The starting design is a 75-residue minibinder that lays its second strand along a strand of Hcp, the type VI secretion system needle protein, and rests its second helix on the neighbouring side chains. All structures and binding outcomes here are computed predictions rather than measurements.

Target sequence: MSFKATLSFSGKDYDVLHCSYSLYRDVDMKGRPTSGVYGGRIEVEVESNDDTSIIEKMVNNQFKPVDGTLTIKKRDEDAKMKEISFKEAYIVNYSESIHAYSDSPMTLQFQLSAKQIKIGNADHENDWPK

Starting design: SKAYMEVTIINGGGPLSPEVLALIAELRDLADRFNSDDEDAFGLDDLDRMFELSQAIIDLAPGVFGIVTIDFPPN

In silico complex, binder last:
């Protein structure tokens, strides 16, 4: 399968090397849910094309959420793509990797913790305090 | 270059019902199709189904923690 992914937010597009998403609930000692479904945690690794502007924006605006999209394309057909949108996402747990002998010498890894994720017709919304 | 998908399910609760086990089996089958050499085995609408399955699993079995991971090969 020939798939490619692009992450778009904060006015920039980034080629995605790795992504994951997770869903879970907090439960009490008796296994009863104590929260809504936690979702919208997306872990990504992207190629850095210019500089660390994602990190600079998050450091300078550490409590401001962002909106964006993760676009997945199948083959080089323009009409075959899927968008995963996220709203009110915070960047957490970020790191940089420098690869001295690579055509892509720097990659960024981070988590997006989003209030809302939409995939096609399926939605997920976290019921966060504030 | 070829993308690769993994599904991880961790059950921190009690035994899973046959309904939840069937949903997990369907989710894993979709990941197997994503990974197959058959270019027609997995379409982008199957991603919608995978997300729906993940939501249904968590709704029915709240002690489950699920992760779907995709690796995209570099240029």
């Amino acid at each position: 399968m020939s798939f490619k992914a692009t992450l778009s937010f904060s006015g920039k597009d980034y080629d995605v090397l790795h992504c994951s998403y997770s869903l879970y609930r907090d439960v009490d000692m008796k296994g009863r849910p104590t929260s809504g479904v936690y979702g919208g945690r997306i872990e990504v690794e992207v190629e850095s094309n210019d500089d660390t502007s994602i990190i600079e924006k998050m450091v300078n605006n550490q409590f401001k959420p962002v909106d964006g999209t993760l676009t997945i394309k199948k083959r080089d057909e323009d009409a075959k793509m899927k968008e995963i949108s996220f709203k009110e996402a915070y960047i957490v747990n970020y790191s940089e990797s420098i690869h001295a002998y690579s055509d892509s010498p720097m990659t960024l890894q981070f988590q997006l913790s989003a209030k809302q994720i939409k995939i096609g017709n399926a939605d997920h919304e976290n019921d966060w305090p504030k | 270059s070829k993308a690769y998908m993994e599904v991880t399910i961790i059950n921190g609760g009690g035994p899973l019902s046959p309904e939840v086990l069937a949903l997990i089996a369907e989710l894993r089958d979709l990941a197997d199709r994503f990974n197959s050499d058959d270019e027609d085995a997995f379409g982008l609408d199957d991603l919608d189904r995978m997300f729906e399955l993940s939501q249904a699993i968590i709704d029915l079995a709240p002690g489950v923690f699920g992760i779907v991971t995709i690796d995209f090969p570099p240029n």

Binder Gly66, Val68, Ile70 and Phe72 form backbone hydrogen bonds with target Leu23, Tyr21, Cys19 and Leu17, respectively. On the binder's second helix, Leu44, Leu47, Phe51 and Ile58 supply hydrophobic packing, while Asp45 and Asp48 pair with target Lys82. Each candidate is made from the template, meaning the best design so far, and compared with it.

The V68L candidate is predicted to bind no differently from the template. Leucine keeps valine's backbone hydrogen bond to target Tyr21 and adds no contact, so the strand pairing seems to accept either aliphatic side chain. Valine stays.

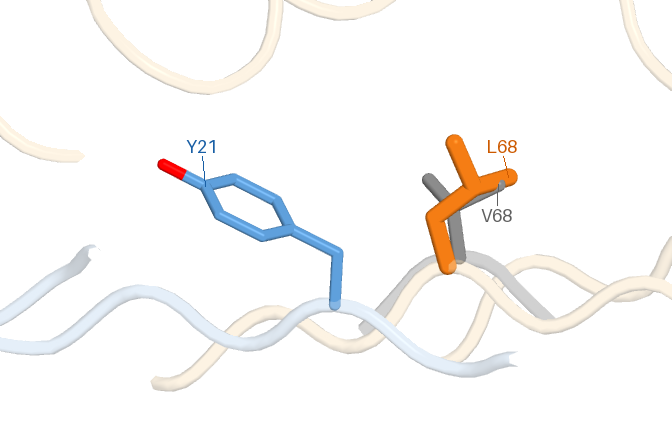
V68L beside target Tyr21, with the old side chain in gray, the new one in orange and the target in blue. In every panel, a dashed line is a polar contact in that particular model; the discussion ignores those that don't recur across predictions.

Predicted affinity after L44V is unchanged. In the second helix, binder Leu44 lies against target Phe3, Lys74, Lys80, Met81 and Lys82, whereas the shorter valine reaches only Phe3 and Lys80. New packing by binder Phe42 on target Phe3 and binder Asp48 on target Lys82 may compensate. The template keeps leucine.

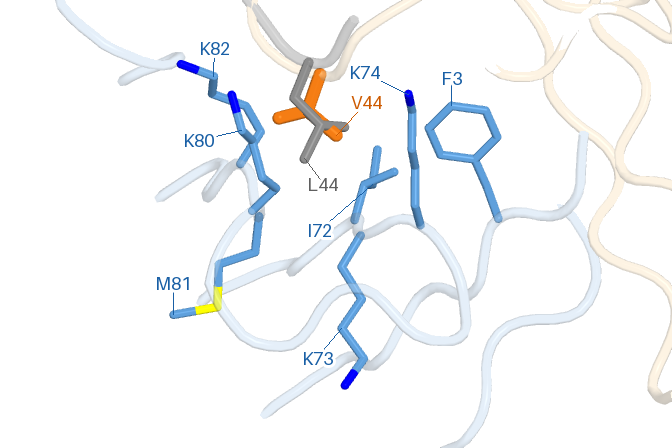
L44V among target Phe3, Lys74, Lys80, Met81 and Lys82.

The expected effect of F72E with N75D is that binding gets far weaker, and both are discarded. Binder Phe72 sits among target Phe3, Lys4, Ala5, Val16, Leu17, Cys19 and Ile72, while the binder's terminal Asn75 only grazes target Lys4. The candidate cannot be placed reliably on Hcp. Putting a charge into a largely hydrophobic pocket is the plausible cause, although neither substitution is tested alone.

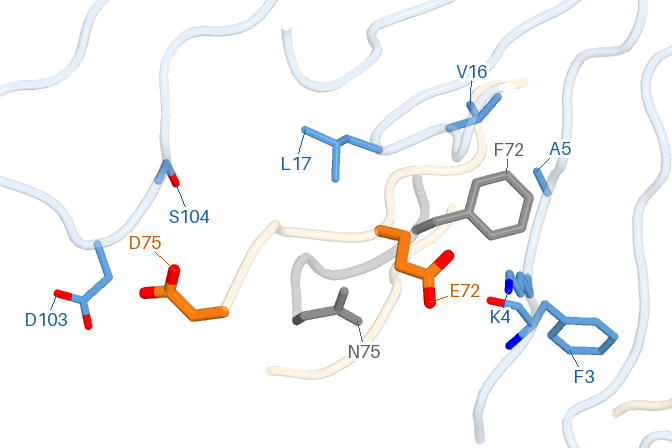
F72E and N75D with target Phe3, Lys4, Ala5, Val16 and Leu17.

With T69A, modelled binding improves relative to the template. On the pairing strand, binder Thr69 touches target His18 and Ser20, and alanine retains only Ser20. A smaller side chain may ease crowding, but the contacts alone do not explain the gain. T69A is carried forward.

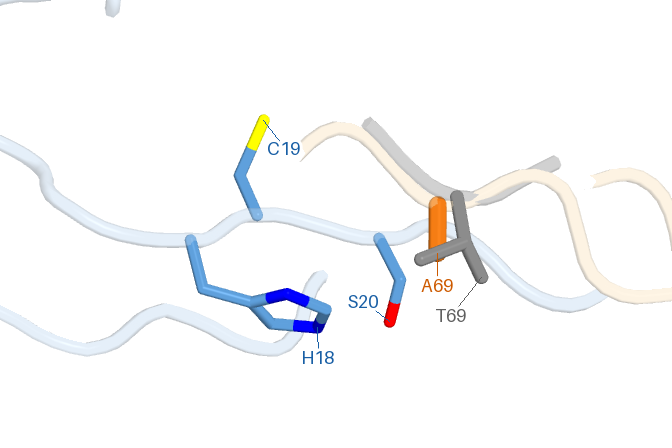
T69A opposite target His18, Cys19 and Ser20.

If Q55L were made, predicted binding would be about the same. In the current template, Gln55 on the binder's second helix touches and hydrogen-bonds to target His124. Leucine gives up that bond but packs against both Leu23 and His124 of the target, apparently an even trade. Glutamine remains.

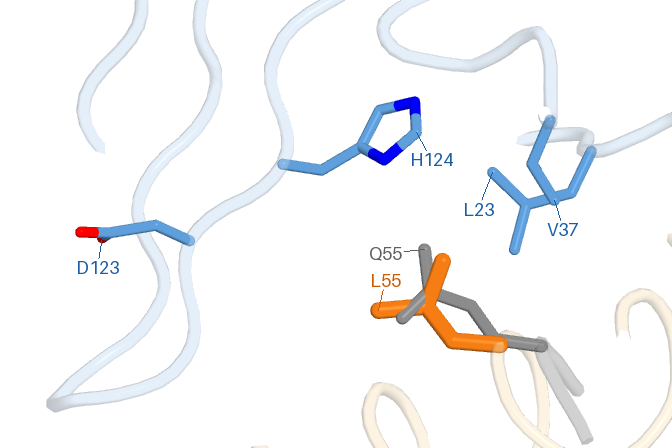
Q55L near target Leu23 and His124.

Computed binding, given D59R, stays level. Binder Asp59, on the same helix, forms a salt bridge with target Arg25. Arginine merely brushes target Arg25 and Val37, and binder Gln55 stops packing against target His124. Tolerance of a charge reversal suggests that this bridge contributes little. The substitution is set aside.

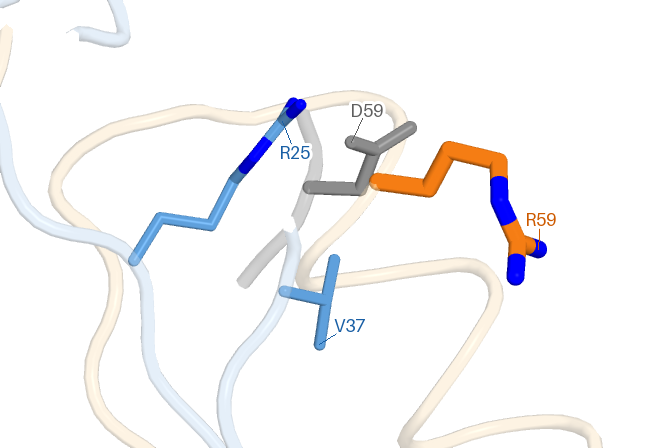
D59R beside target Arg25 and Val37.

For the L44A candidate, the interface is expected to hold about as well as the template's. Binder Leu44 reaches target Phe3, Ile72, Lys80, Met81 and Lys82, but alanine touches only Met81. Binder Phe42, Asp45 and Leu47 also lose their links to target Lys74, Lys82 and Ile72, respectively. The contacts do not explain why these losses cost so little. Leucine is retained.

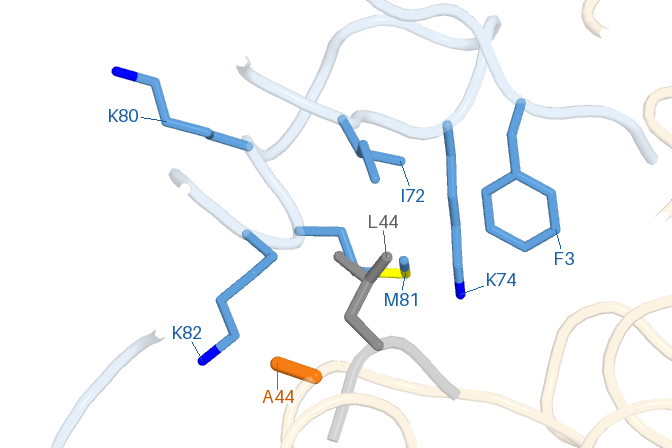
L44A among target Phe3, Ile72, Lys80, Met81 and Lys82.

Modelled affinity after the loop substitutions F42Y and P74K is essentially unchanged. Tyrosine keeps the backbone hydrogen bond to target Lys74 and adds packing on target Phe3. The new lysine exchanges proline's contact with target Leu17 for salt bridges to target Asp15 and Glu47. Meanwhile, binder Ala3 leaves target Phe3 and binder Gln55 leaves target His124, so gains and losses may cancel. Neither substitution is kept.

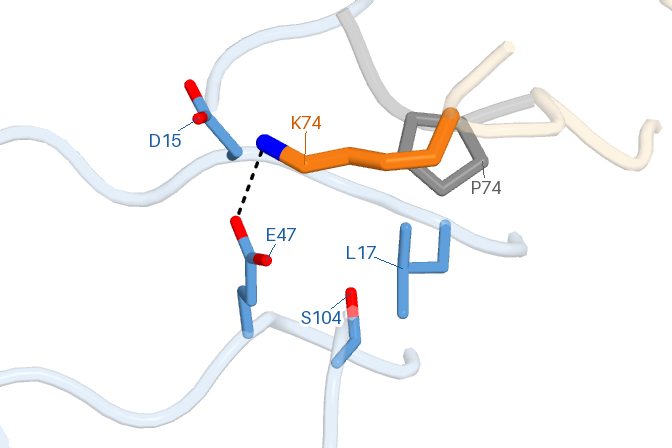
P74K with target Asp15, Leu17 and Glu47.

K2R is expected to make binding neither stronger nor weaker. Lys2, in the binder's opening loop, only skims target Met1 and Ser2, and arginine finds no lasting partner. A conservative exchange at the rim presumably has little to alter, and the template stands.

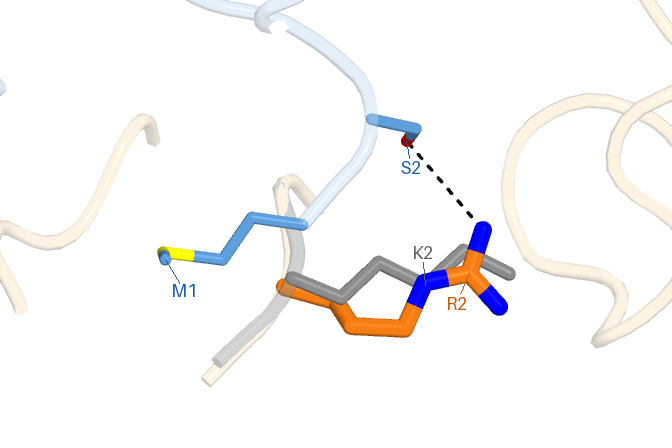
K2R near target Met1 and Ser2.

With I70V, predicted binding persists at the template's level. This strand position keeps its backbone pairing with target Cys19, which evidently does not need isoleucine's extra carbon. Binder Gln55 loses its packing on target His124 at no apparent cost. Isoleucine stays.

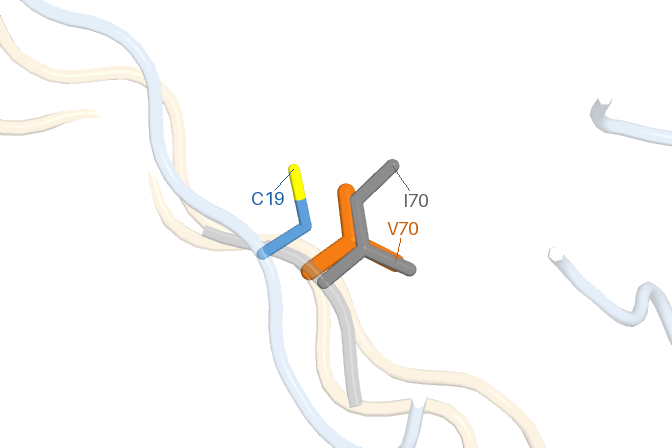
I70V opposite target Cys19.

If K2L were made, modelled binding would be much the same. Leucine settles against target Met1, which lysine scarcely reaches. A hydrophobic contact between chain ends may be too mobile to matter, and the substitution is not adopted.

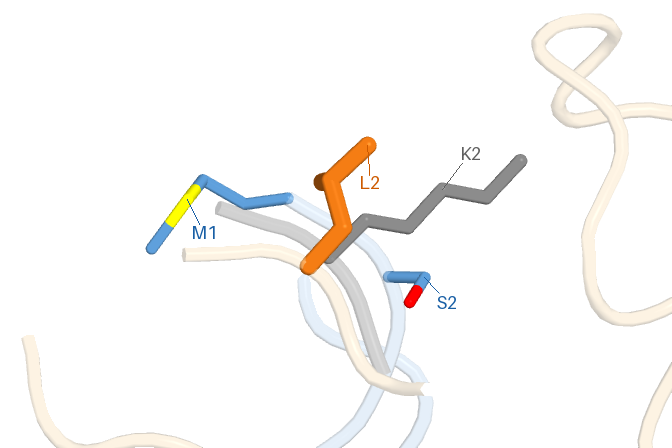
K2L near target Met1 and Ser2.

Given F34Q, predicted binding drops sharply. Phe34, in the binder's first helix, rests on target Phe3. Glutamine does too, and binder Asp48 and Ile70 even gain contacts with target Lys82 and His18, so the contacts do not account for the drop. The aromatic ring may seal a hydrophobic cluster or support the binder's fold in a way that a polar amide cannot. Phenylalanine remains.

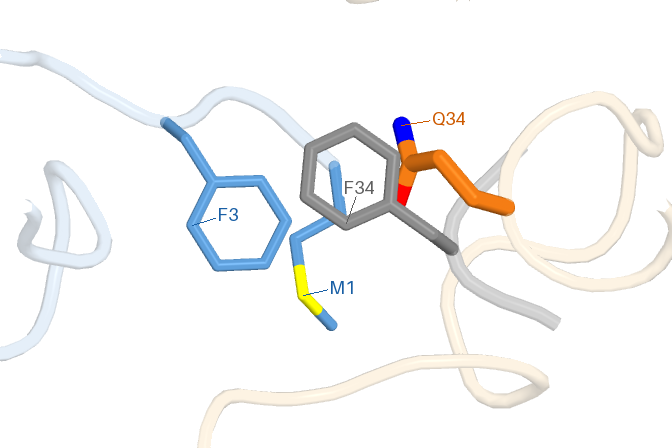
F34Q beside target Met1 and Phe3.

The G66V candidate is predicted to bind better and becomes the template. Valine preserves glycine's backbone pairing with target Leu23. Binder Gly63 now pairs with target Arg25, and binder Phe51 and Asp48 gain packing on target Leu23 and Lys82, while binder Glu39 loses its hydrogen bond to target Lys74. Valine favors strand geometry far more than glycine does, so it may steady the strand and help extend the pairing.

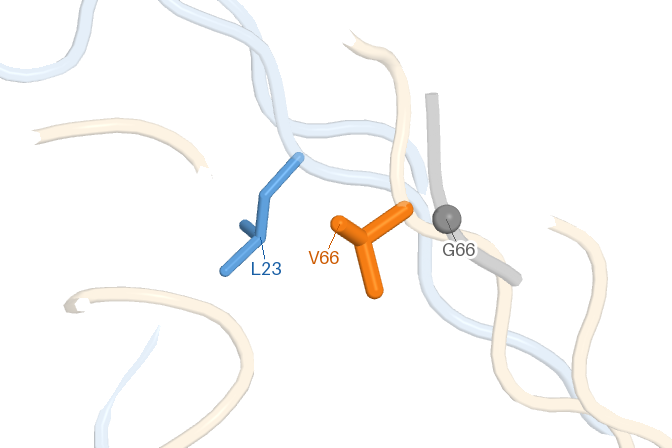
G66V opposite target Leu23.

Computed affinity after D48E with I67R is improved. On the second helix, binder Glu48 keeps the salt bridge to target Lys82 and reaches farther, touching target Ile119 and Gly120 and hydrogen-bonding to the backbone of target Asn121. On the strand, binder Ile67 touches only target Ser22, whereas arginine also packs against target Ser20, hydrogen-bonds to target His18 and forms a salt bridge with target Glu43. Both longer side chains find polar partners, and either or both could explain the gain. The pair enters the template.

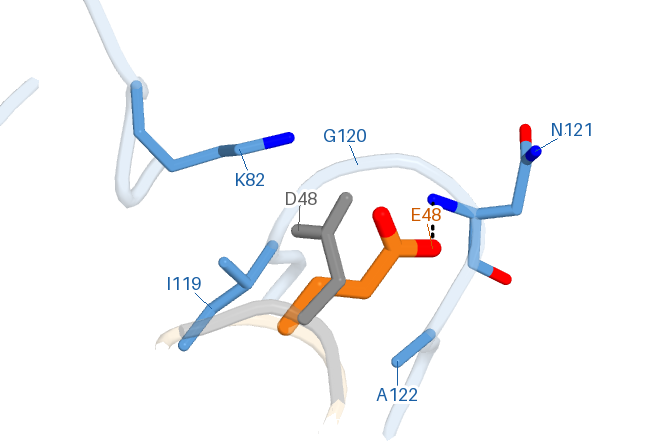
D48E with target Lys82, Ile119, Gly120 and Asn121.

L47W with V66Q is predicted to weaken binding. In the second helix, tryptophan keeps leucine's contacts with target Ile72 and Lys82 and adds target Phe3, while glutamine maintains the strand's pairing with target Leu23. Some contacts appear elsewhere, but binder Phe42, Phe51 and Gln55 lose hydrogen bonds to target Lys74, Tyr21 and Asp123, respectively. The bulky ring may shift the helix, or glutamine may brace the strand less well. Their effects cannot be separated, and neither is kept.

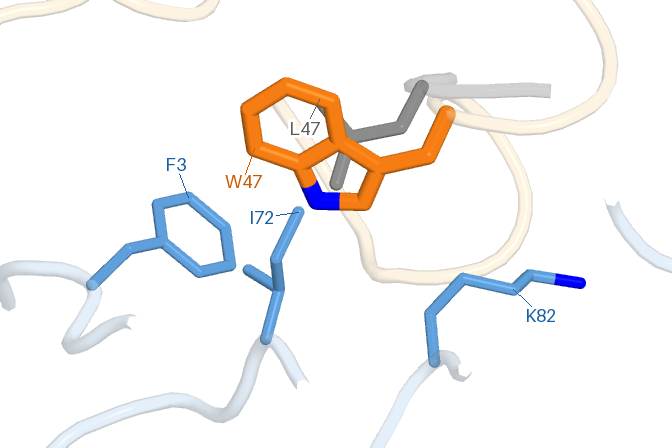
L47W among target Phe3, Ile72 and Lys82.

With G43E, expected binding is unchanged relative to the template. Binder Gly43, in a loop, hardly meets target Lys74, whereas glutamate forms salt bridges with target Lys74 and Lys80. Binder Asp59 also gains contacts with target Arg25 and Tyr38. Competition from water or the loss of glycine's flexibility may offset these additions. Glycine stays.

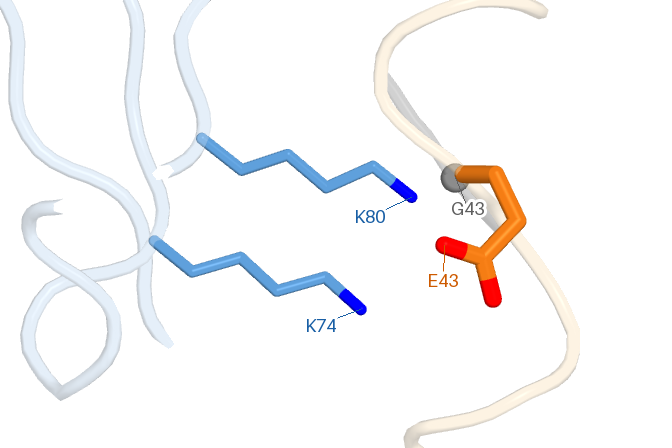
G43E beside target Lys74 and Lys80.

The best design overall carries D48E, G66V, I67R and T69A. It is predicted to bind far better than the starting design, and its interface is modelled with confidence.

Final design: SKAYMEVTIINGGGPLSPEVLALIAELRDLADRFNSDDEDAFGLDDLERMFELSQAIIDLAPGVFVRVAIDFPPN

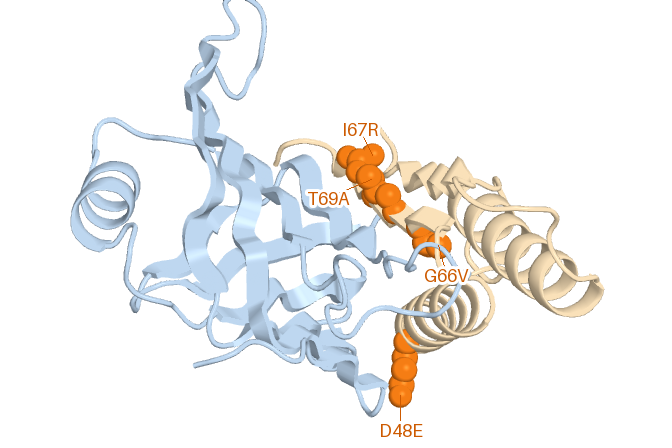
The whole final complex, with Hcp in pale blue, the binder in pale orange and the side chains that differ from the start as orange spheres.

Against Hcp, the predictions favor a binder strand whose positions 66, 68, 70 and 72 pair with the target backbone from Leu23 to Leu17. Valine is preferred to glycine at binder position 66, and alanine to threonine at 69, while 68 and 70 accept modest aliphatic changes. The predictions also favor phenylalanine at binder positions 34 and 72, both against target Phe3. The second helix contributes hydrophobic packing through binder Leu47, Phe51 and Ile58, although none is varied alone. Long charged side chains, binder Glu48 and Arg67, are favored as a pair, facing target Lys82 and Glu43.

The substitutions to avoid, on these predictions, are F34Q, F72E with N75D and, less severely, L47W with V66Q. Binder position 44 tolerates smaller side chains, and the changes tried at binder positions 2, 42, 43, 55, 59 and 74 bring no predicted benefit, even where they add salt bridges.